The target is a DUF86 domain-containing protein from Gammaproteobacteria.

Target sequence: MVEDVVRNKIRSLMRSLERVRTKIPASADALANDVDLQDIVVINLERAVQQAVDIATYVIADHGLRAPSGMADGFRILSEQGWISDATASSMRAATGFRNIAVHEYDKLNWQIVYAIGTVHLDDFRRYVAELNESSAIRL

Starting minibinder sequence: MSSEELEEEMVEYLKERYPRAAPEDVEDFVAWLIKLAGRNPRFKRMLIEVLEKSDPRLAELLRNS

Modelled complex:
């Protein structure tokens, strides 16, 4: 069922966020000097973004709406439907921007910015899930 | 200097740093950083503090936003 697919993706998203939270070290310098932590944090942030995009894609397709023109467009479509707020859509678009930078420029990432994202930005993912759950977009 | 001028300067700086990234991805990322910094003073201070040594140019741009 579409509900089960979305719930599984939400579970995977939340698991990835928990990996980031538990693996973020005590300081930005500690992250910058530990390649293993860098890899774990970035892959799980990337996975969280991908799951959020996949959730949007499933919901959009389930409702027969236009196909998104890219990762960020899915969040705009959800916002147009009133299923997530404009602020949440903006935050999720920013997350796709970071993920796309990380894919192409991993060797040049600023690990201090990654540290800051890993400590604060995770709430935006939780807000996204909460807003979708409160909307009519996900049928019981 | 206006917040729009600072945003444009940050975008141009980060496009030079991330030449393989699509320009719109850099633009979205910068817009997000400025909005988050504006609504969350603790995040702004933390980001400036962690950037002081590794990217002092970006720290200065954020401080002026």
């Amino acid at each position: 069922m579409v509900e089960d697919v979305v719930r599984n993706k939400i579970r995977s998203l939340m698991r990835s966020l928990e990996r980031v939270r538990t693996k973020i070290p005590a300081s930005a310098d500690a992250l910058a000097n530990d390649v293993d932590l860098q890899d774990i944090v970035v892959i799980n942030l990337e996975r969280a973004v991908q799951q959020a995009v996949d959730i949007a894609t499933y919901v959009i397709a389930d409702h027969g709406l236009r196909a998104p023109s890219g990762m960020a467009d899915g969040f705009r479509i959800l916002s147009e439907q009133g299923w997530i707020s404009d602020a949440t859509a903006s935050s999720m678009r920013a997350a796709t921007g970071f993920r796309n930078i990380a894919v192409h420029e991993y060797d040049k990432l600023n690990w201090q910015i990654v540290y800051a994202i890993g400590t604060v930005h995770l709430d935006d993912f939780r807000r996204y899930v909460a807003e979708l759950n409160e909307s009519s977009a996900i049928r019981l | 200097m206006s917040s729009e001028e600072l945003e444009e300067e940050m975008v141009e700086y980060l496009k030079e740093r991330y030449p393989r990234a699509a320009p719109e991805d850099v633009e979205d990322f910068v817009a997000w950083l400025i909005k988050l910094a504006g609504r969350n003073p603790r995040f702004k201070r933390m980001l400036i503090e962690v950037l002081e040594k590794s990217d002092p140019r970006l720290a200065e741009l954020l401080r002026n936003s």

All structures and changes in binding described here are computational predictions, not measurements.

The first mutant carries W32→Y, in the binder's second helix, and predicted affinity increases. The tryptophan lies against target A94, I117 and H121. Tyrosine gives up I117 but reaches target S91 and hydrogen bonds to D124, a polar link that may explain the gain. Farther away, binder R17 and R20 form new hydrogen bonds to the target backbone. This mutant becomes the current lead.

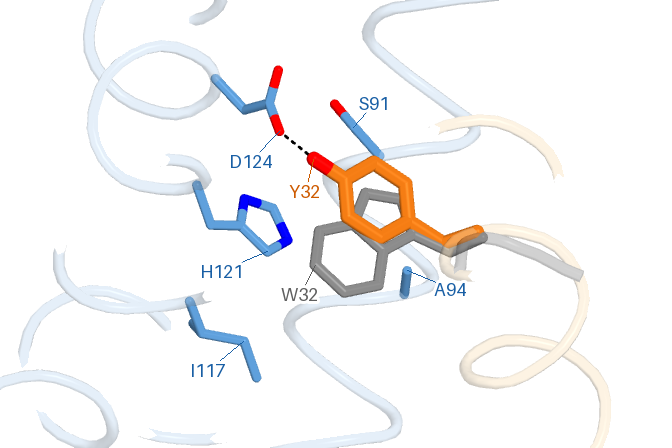
W32→Y with target S91, A94, I117, H121 and D124; close-ups show the old side chain in gray, the new one in orange and target residues in blue. Each close-up shows one of several predicted models, with close polar atoms joined by dashes; the text counts only contacts that most of the models share.

With R17→L, in the first helix, predicted affinity is essentially unchanged. Arginine hydrogen bonds to the backbone of target K108, and leucine maintains a link to that residue through its own backbone. The arginine side chain therefore seems dispensable here, but replacing it offers no advantage, and the current lead stands.

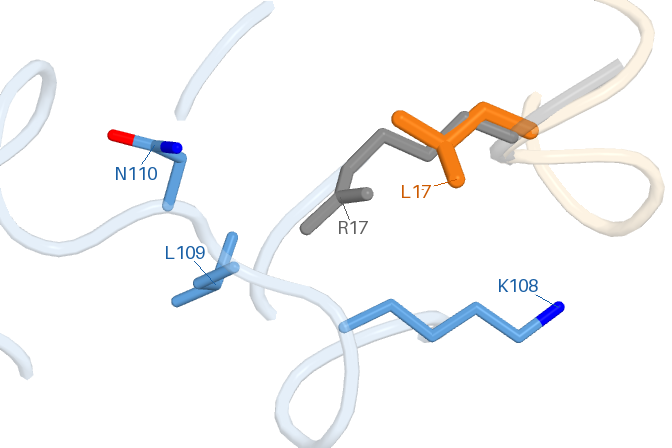
R17→L beside target K108, L109 and N110.

The loop substitution R20→I decreases predicted affinity. Isoleucine still rests against target H104 and E105, and its backbone still hydrogen bonds to E105. It cannot, however, reproduce arginine's salt bridge to E105 or its hydrogen bond to the H104 backbone. Next to this acidic residue, nonpolar contact is probably a poor exchange for a positive charge.

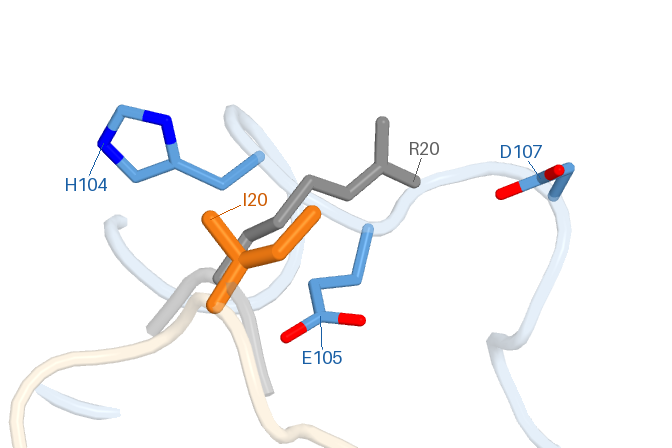
R20→I with target H104, E105 and D107.

For D25→E + D28→S, both in the second helix, predicted affinity decreases sharply. In the current lead, D25 lies against target G97 and hydrogen bonds to N100, while D28 contacts target R93. The mutant cannot be placed reliably on the target, so its contacts are unknown. A longer acid at position 25 might upset the hydrogen bond, but the two substitutions cannot be judged separately.

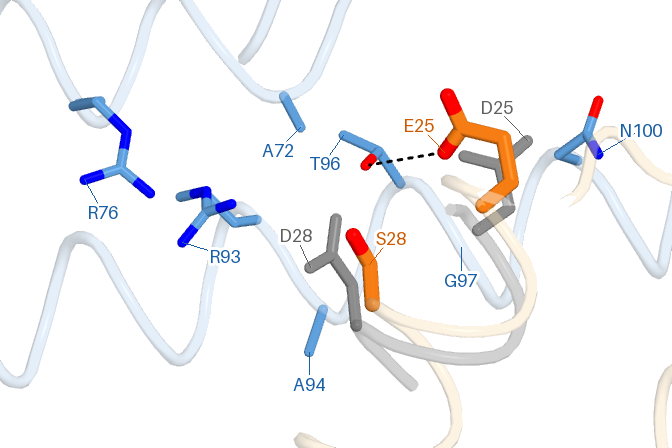
D25→E + D28→S near target R93, A94, G97 and N100.

Combining D28→Q + Y32→N in the same helix decreases predicted affinity. Again, no dependable binding arrangement emerges. Asparagine is much smaller than tyrosine and would struggle to span the surface from target A94 to H121 and D124. That is a plausible cause, although the change at binder position 28, beside target R93, may also contribute.

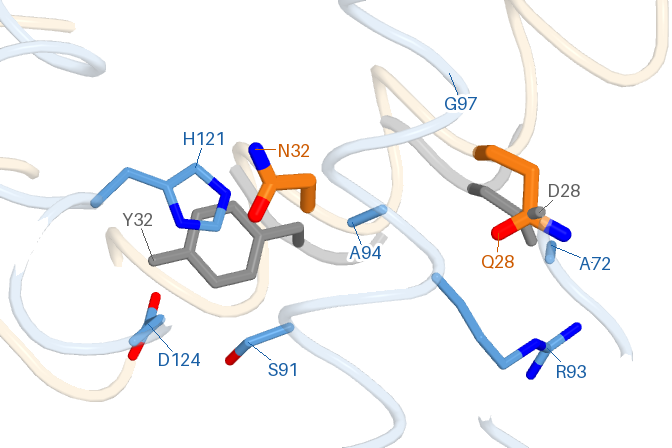
D28→Q + Y32→N with target S91, R93, A94, H121 and D124.

Farther along the second helix, K35→H decreases predicted affinity. Lysine hydrogen bonds to target S90, whereas histidine bonds to the neighboring S91. Binder D28 also loses contact with target R93, and binder L36 with target V120. The shorter, stiffer side chain may obtain its hydrogen bond at the expense of the fit along the helix.

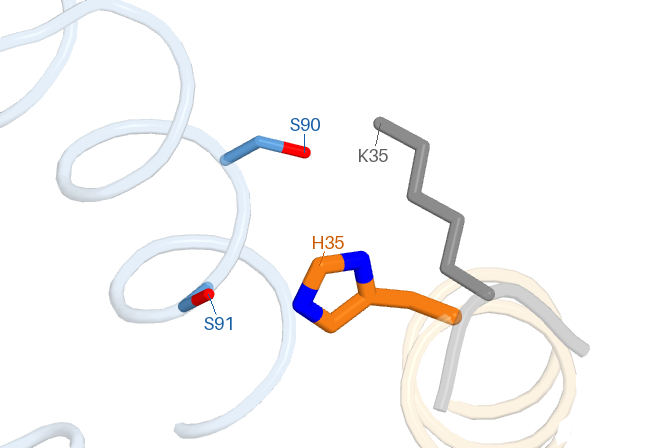
K35→H beside target S90 and S91.

Predicted affinity also decreases with K35→Y. The tyrosine forfeits the hydrogen bond to target S90 and only grazes S91, D124 and R127. Binder D28 and L36 lose the same contacts as in the histidine mutant, and binder R39 comes near the similarly charged target R127. Together, these two mutants suggest that a rigid ring suits position 35 poorly.

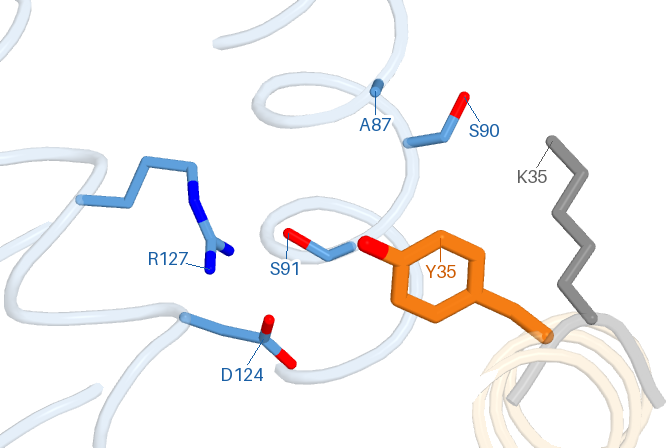
K35→Y with target A87, S90, S91, D124 and R127.

In the loop after the first helix, Y18→E produces a large decrease in predicted affinity. The tyrosine nestles against target I101, E105 and K108 and hydrogen bonds to the K108 backbone. The mutant has no trustworthy modelled position, but chemistry suggests two problems: glutamate removes the broad face of a ring, and it would put a negative charge near target E105.

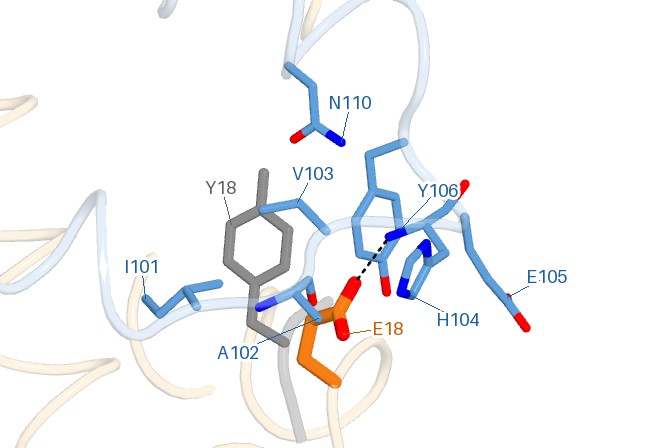
Y18→E near target I101, H104, E105 and Y106.

At the next loop position, P19→Y decreases predicted affinity. Proline makes only glancing contact with target E105 and K108, and the mutant's placement is uncertain, so contacts do not explain the result. Because proline restricts the backbone, it may help by holding the loop in a shape that presents its neighbors to the target.

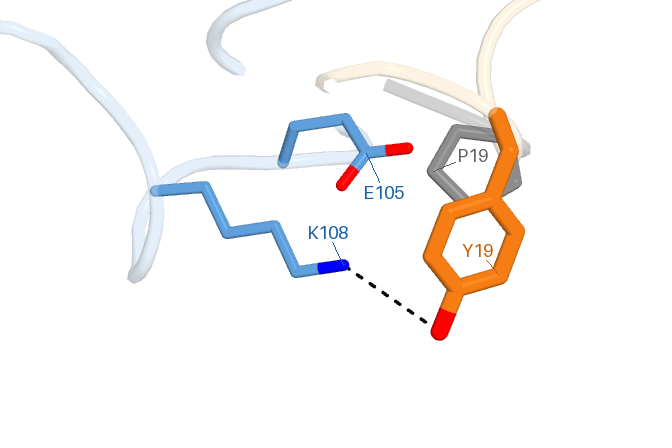
P19→Y beside target E105 and K108.

With Y18→N, predicted affinity decreases steeply, and the binder again has no reliable modelled position. Asparagine is neutral, so charge repulsion cannot account for both results at position 18. The more likely common cause is loss of the aromatic ring that lies across target I101, E105 and K108. The current lead still carries only W32→Y.

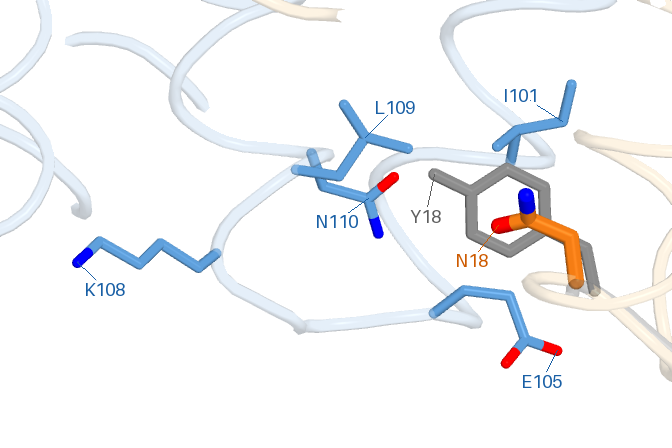
Y18→N with target I101, E105, K108, L109 and N110.

In the second helix, V26→L decreases predicted affinity. Valine only brushes target I101. Leucine makes fuller contact with it, but binder A21 loses its own contact with the same residue. The longer side chain may crowd the adjacent loop away, showing how a local gain can carry a cost nearby.

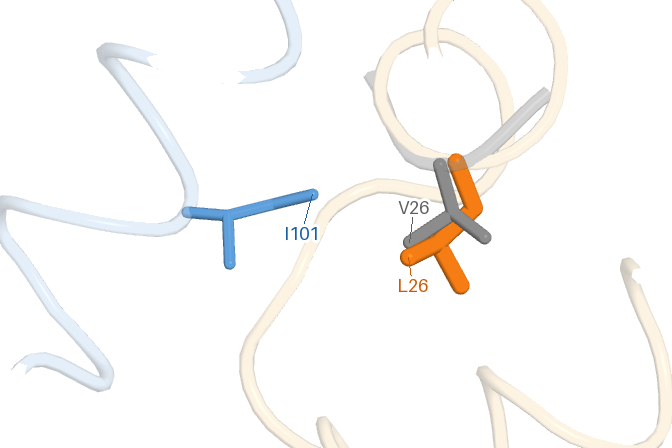
V26→L beside target I101.

The single substitution D28→L increases predicted affinity. Leucine retains the contact with target R93 and extends to G97, where the lack of a side chain leaves room for a nonpolar group to approach the helix. Elsewhere, binder Y32 reaches target I117 and binder L33 reaches target I113, although some contacts are lost, including that of binder F29 with I117. Better nonpolar packing is a reasonable explanation, and L28 joins Y32 in the current lead.

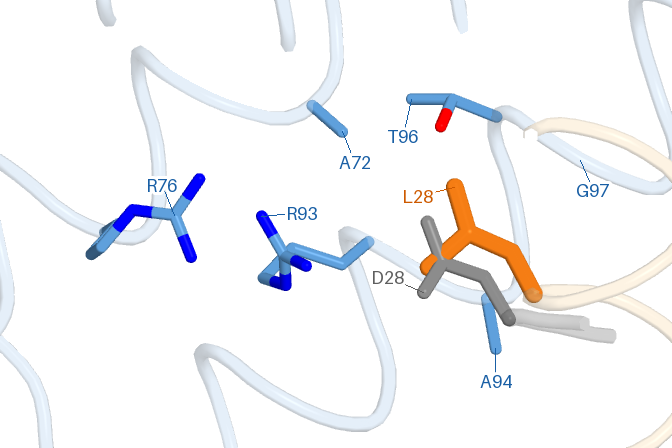
D28→L with target R93, A94, T96 and G97.

Predicted affinity increases with K35→M. In the current lead, lysine hydrogen bonds to target S91; methionine instead packs against that residue, and binder L47 gains contact with target I113. Unlike histidine and tyrosine, methionine preserves lysine's slender, flexible shape. It also lacks a charge, which may make it easier to remove from water on binding. The substitution is carried forward.

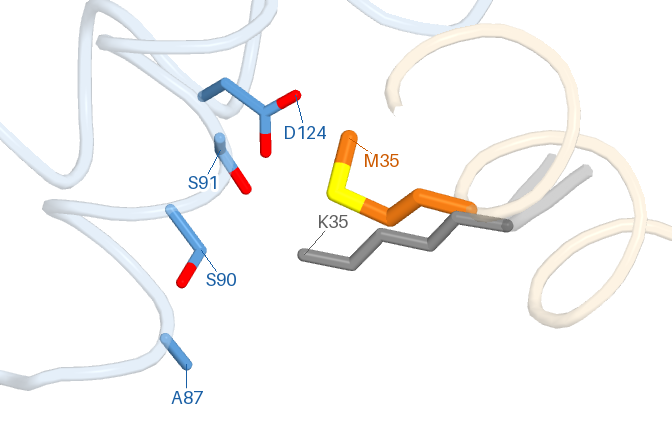
K35→M near target A87, S90, S91 and D124.

The next mutant pairs a loop and a helix substitution, Y18→H + V26→I, and predicted affinity increases. Histidine keeps an aromatic ring against target I101, E105 and K108, though without tyrosine's hydrogen bond to the K108 backbone. Isoleucine, like valine, only skims target I101. Binder P19, L28 and N40 gain contacts with target K108, A94 and V120, respectively, suggesting an adjustment across the interface. Neither substitution can be credited alone, and both enter the current lead.

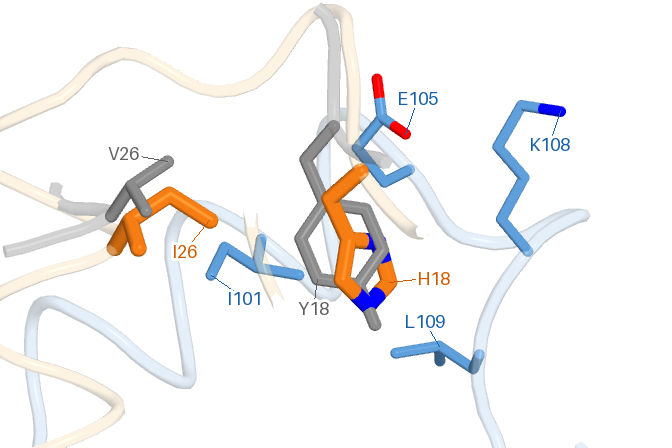
Y18→H + V26→I with target I101, E105, K108 and L109.

P19→L decreases predicted affinity substantially. Proline now rests against target K108, whereas leucine loses that contact and scarcely reaches E105. Despite some gains elsewhere, binder L28 parts from target A94, and binder F43 from target I117 and V120. As with tyrosine at this position, the loss of proline's backbone constraint may alter how the binder sits.

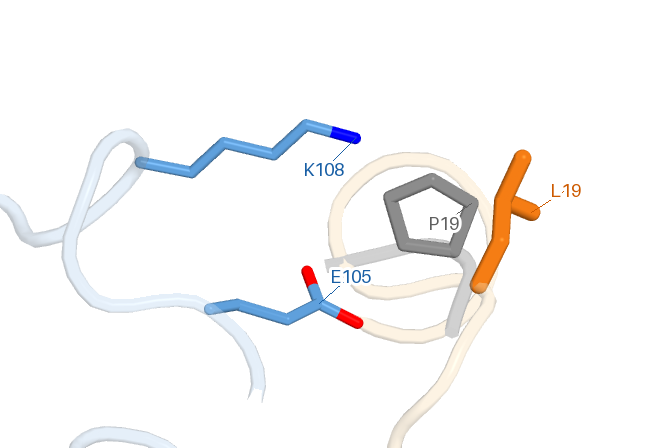
P19→L beside target E105 and K108.

For R17→Q + A21→L, in the first helix and the following loop, predicted affinity decreases greatly. Position 17 makes little contact before or after. Leucine presses against target I101 and E105, which alanine hardly reaches, but binder H18 loses target I101 and binder P19 loses target K108. Extra bulk at position 21 may displace its loop neighbors, although the paired substitutions leave the cause unresolved. Neither is kept.

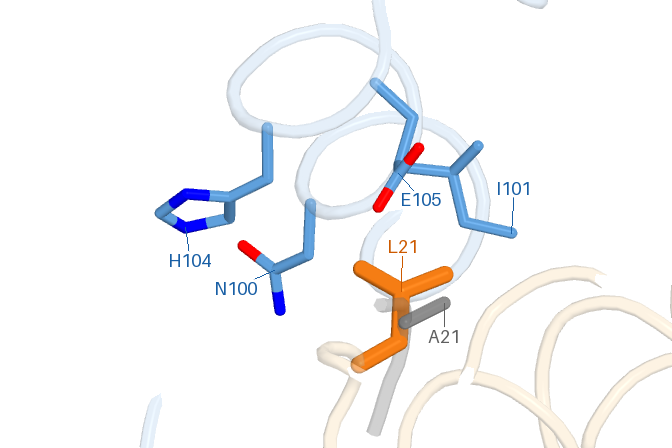
A21→L with target N100, I101, H104 and E105.

The reversion Y32→W increases predicted affinity. By this stage, tyrosine lies against target A94, A95, F98 and I117 and no longer hydrogen bonds to D124. Tryptophan keeps that packing and restores the bond, while binder F29 regains target I117. In both comparisons between these rings, the favored one bonds to D124, which suggests that the surrounding substitutions determine which fits better. W32 returns to the current lead.

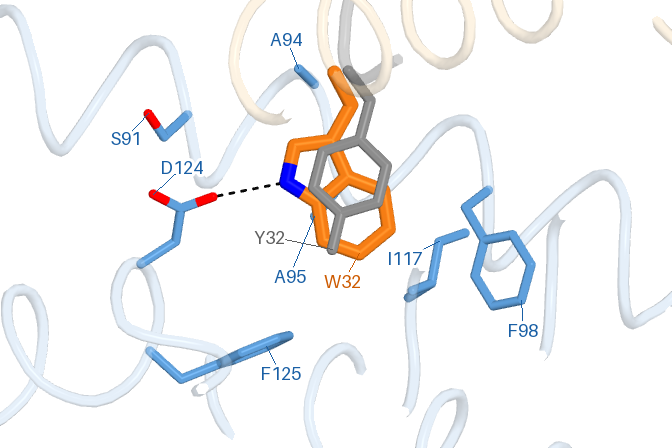
Y32→W among target A94, A95, F98, I117 and D124.

With D25→T, in the second helix, predicted affinity stays about the same. Threonine gives up aspartate's hydrogen bond to target N100 but touches a wider patch comprising G97, N100 and I101. Other contacts shift in both directions, including loss of the backbone hydrogen bond from binder R20 to target E105. The gains and losses appear to cancel, and D25 is retained.

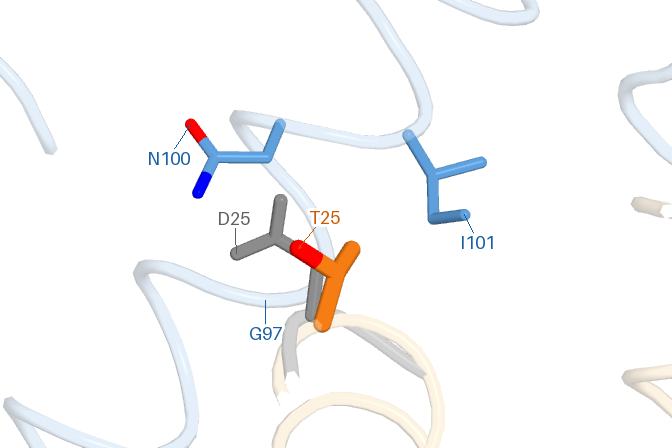
D25→T beside target G97, N100 and I101.

The best design is therefore the current lead, which differs from the start by Y18→H + V26→I + D28→L + K35→M. Its predicted affinity is far higher than that of the starting binder, and its interface is modelled with confidence.

Final sequence: MSSEELEEEMVEYLKERHPRAAPEDIELFVAWLIMLAGRNPRFKRMLIEVLEKSDPRLAELLRNS

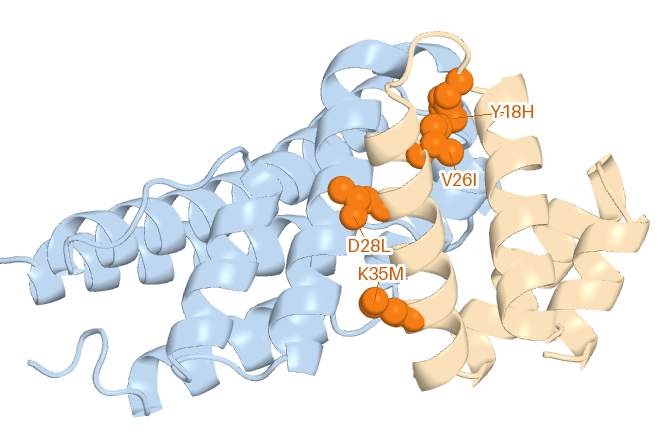
The final complex, with the target in pale blue, the binder in pale orange and the side chains that differ from the start as orange spheres.

Against this target, the predictions favor a largely nonpolar face on the binder's second helix. F29 covers target F98, I101 and I117, and position 32 does best with a large aromatic side chain that lies against target A94 while hydrogen bonding to D124. Leucine is preferred to aspartate at position 28, over target A94 and G97, and flexible methionine suits position 35, beside target S90 and S91. Polar contacts flank this face: binder D25 bonds to target N100, though threonine serves about as well, and binder R39 forms a salt bridge with target D124. In the third helix, binder F43, M46, L47 and V50 cover the target surface from Q112 to V120. These, like F29 and R39, are never varied, so their roles rest on modelled contacts alone.

In the binder's loop, the predictions favor an aromatic ring at position 18 against target I101, E105 and K108, proline at 19, and arginine at 20 beside target E105. They disfavor small or acidic replacements that remove the ring at 18, loss of the proline, and rings at 35. Leucine at 26, and possibly at 21, is also best avoided, since its added contact with target I101 appears to come at the expense of neighboring binder residues.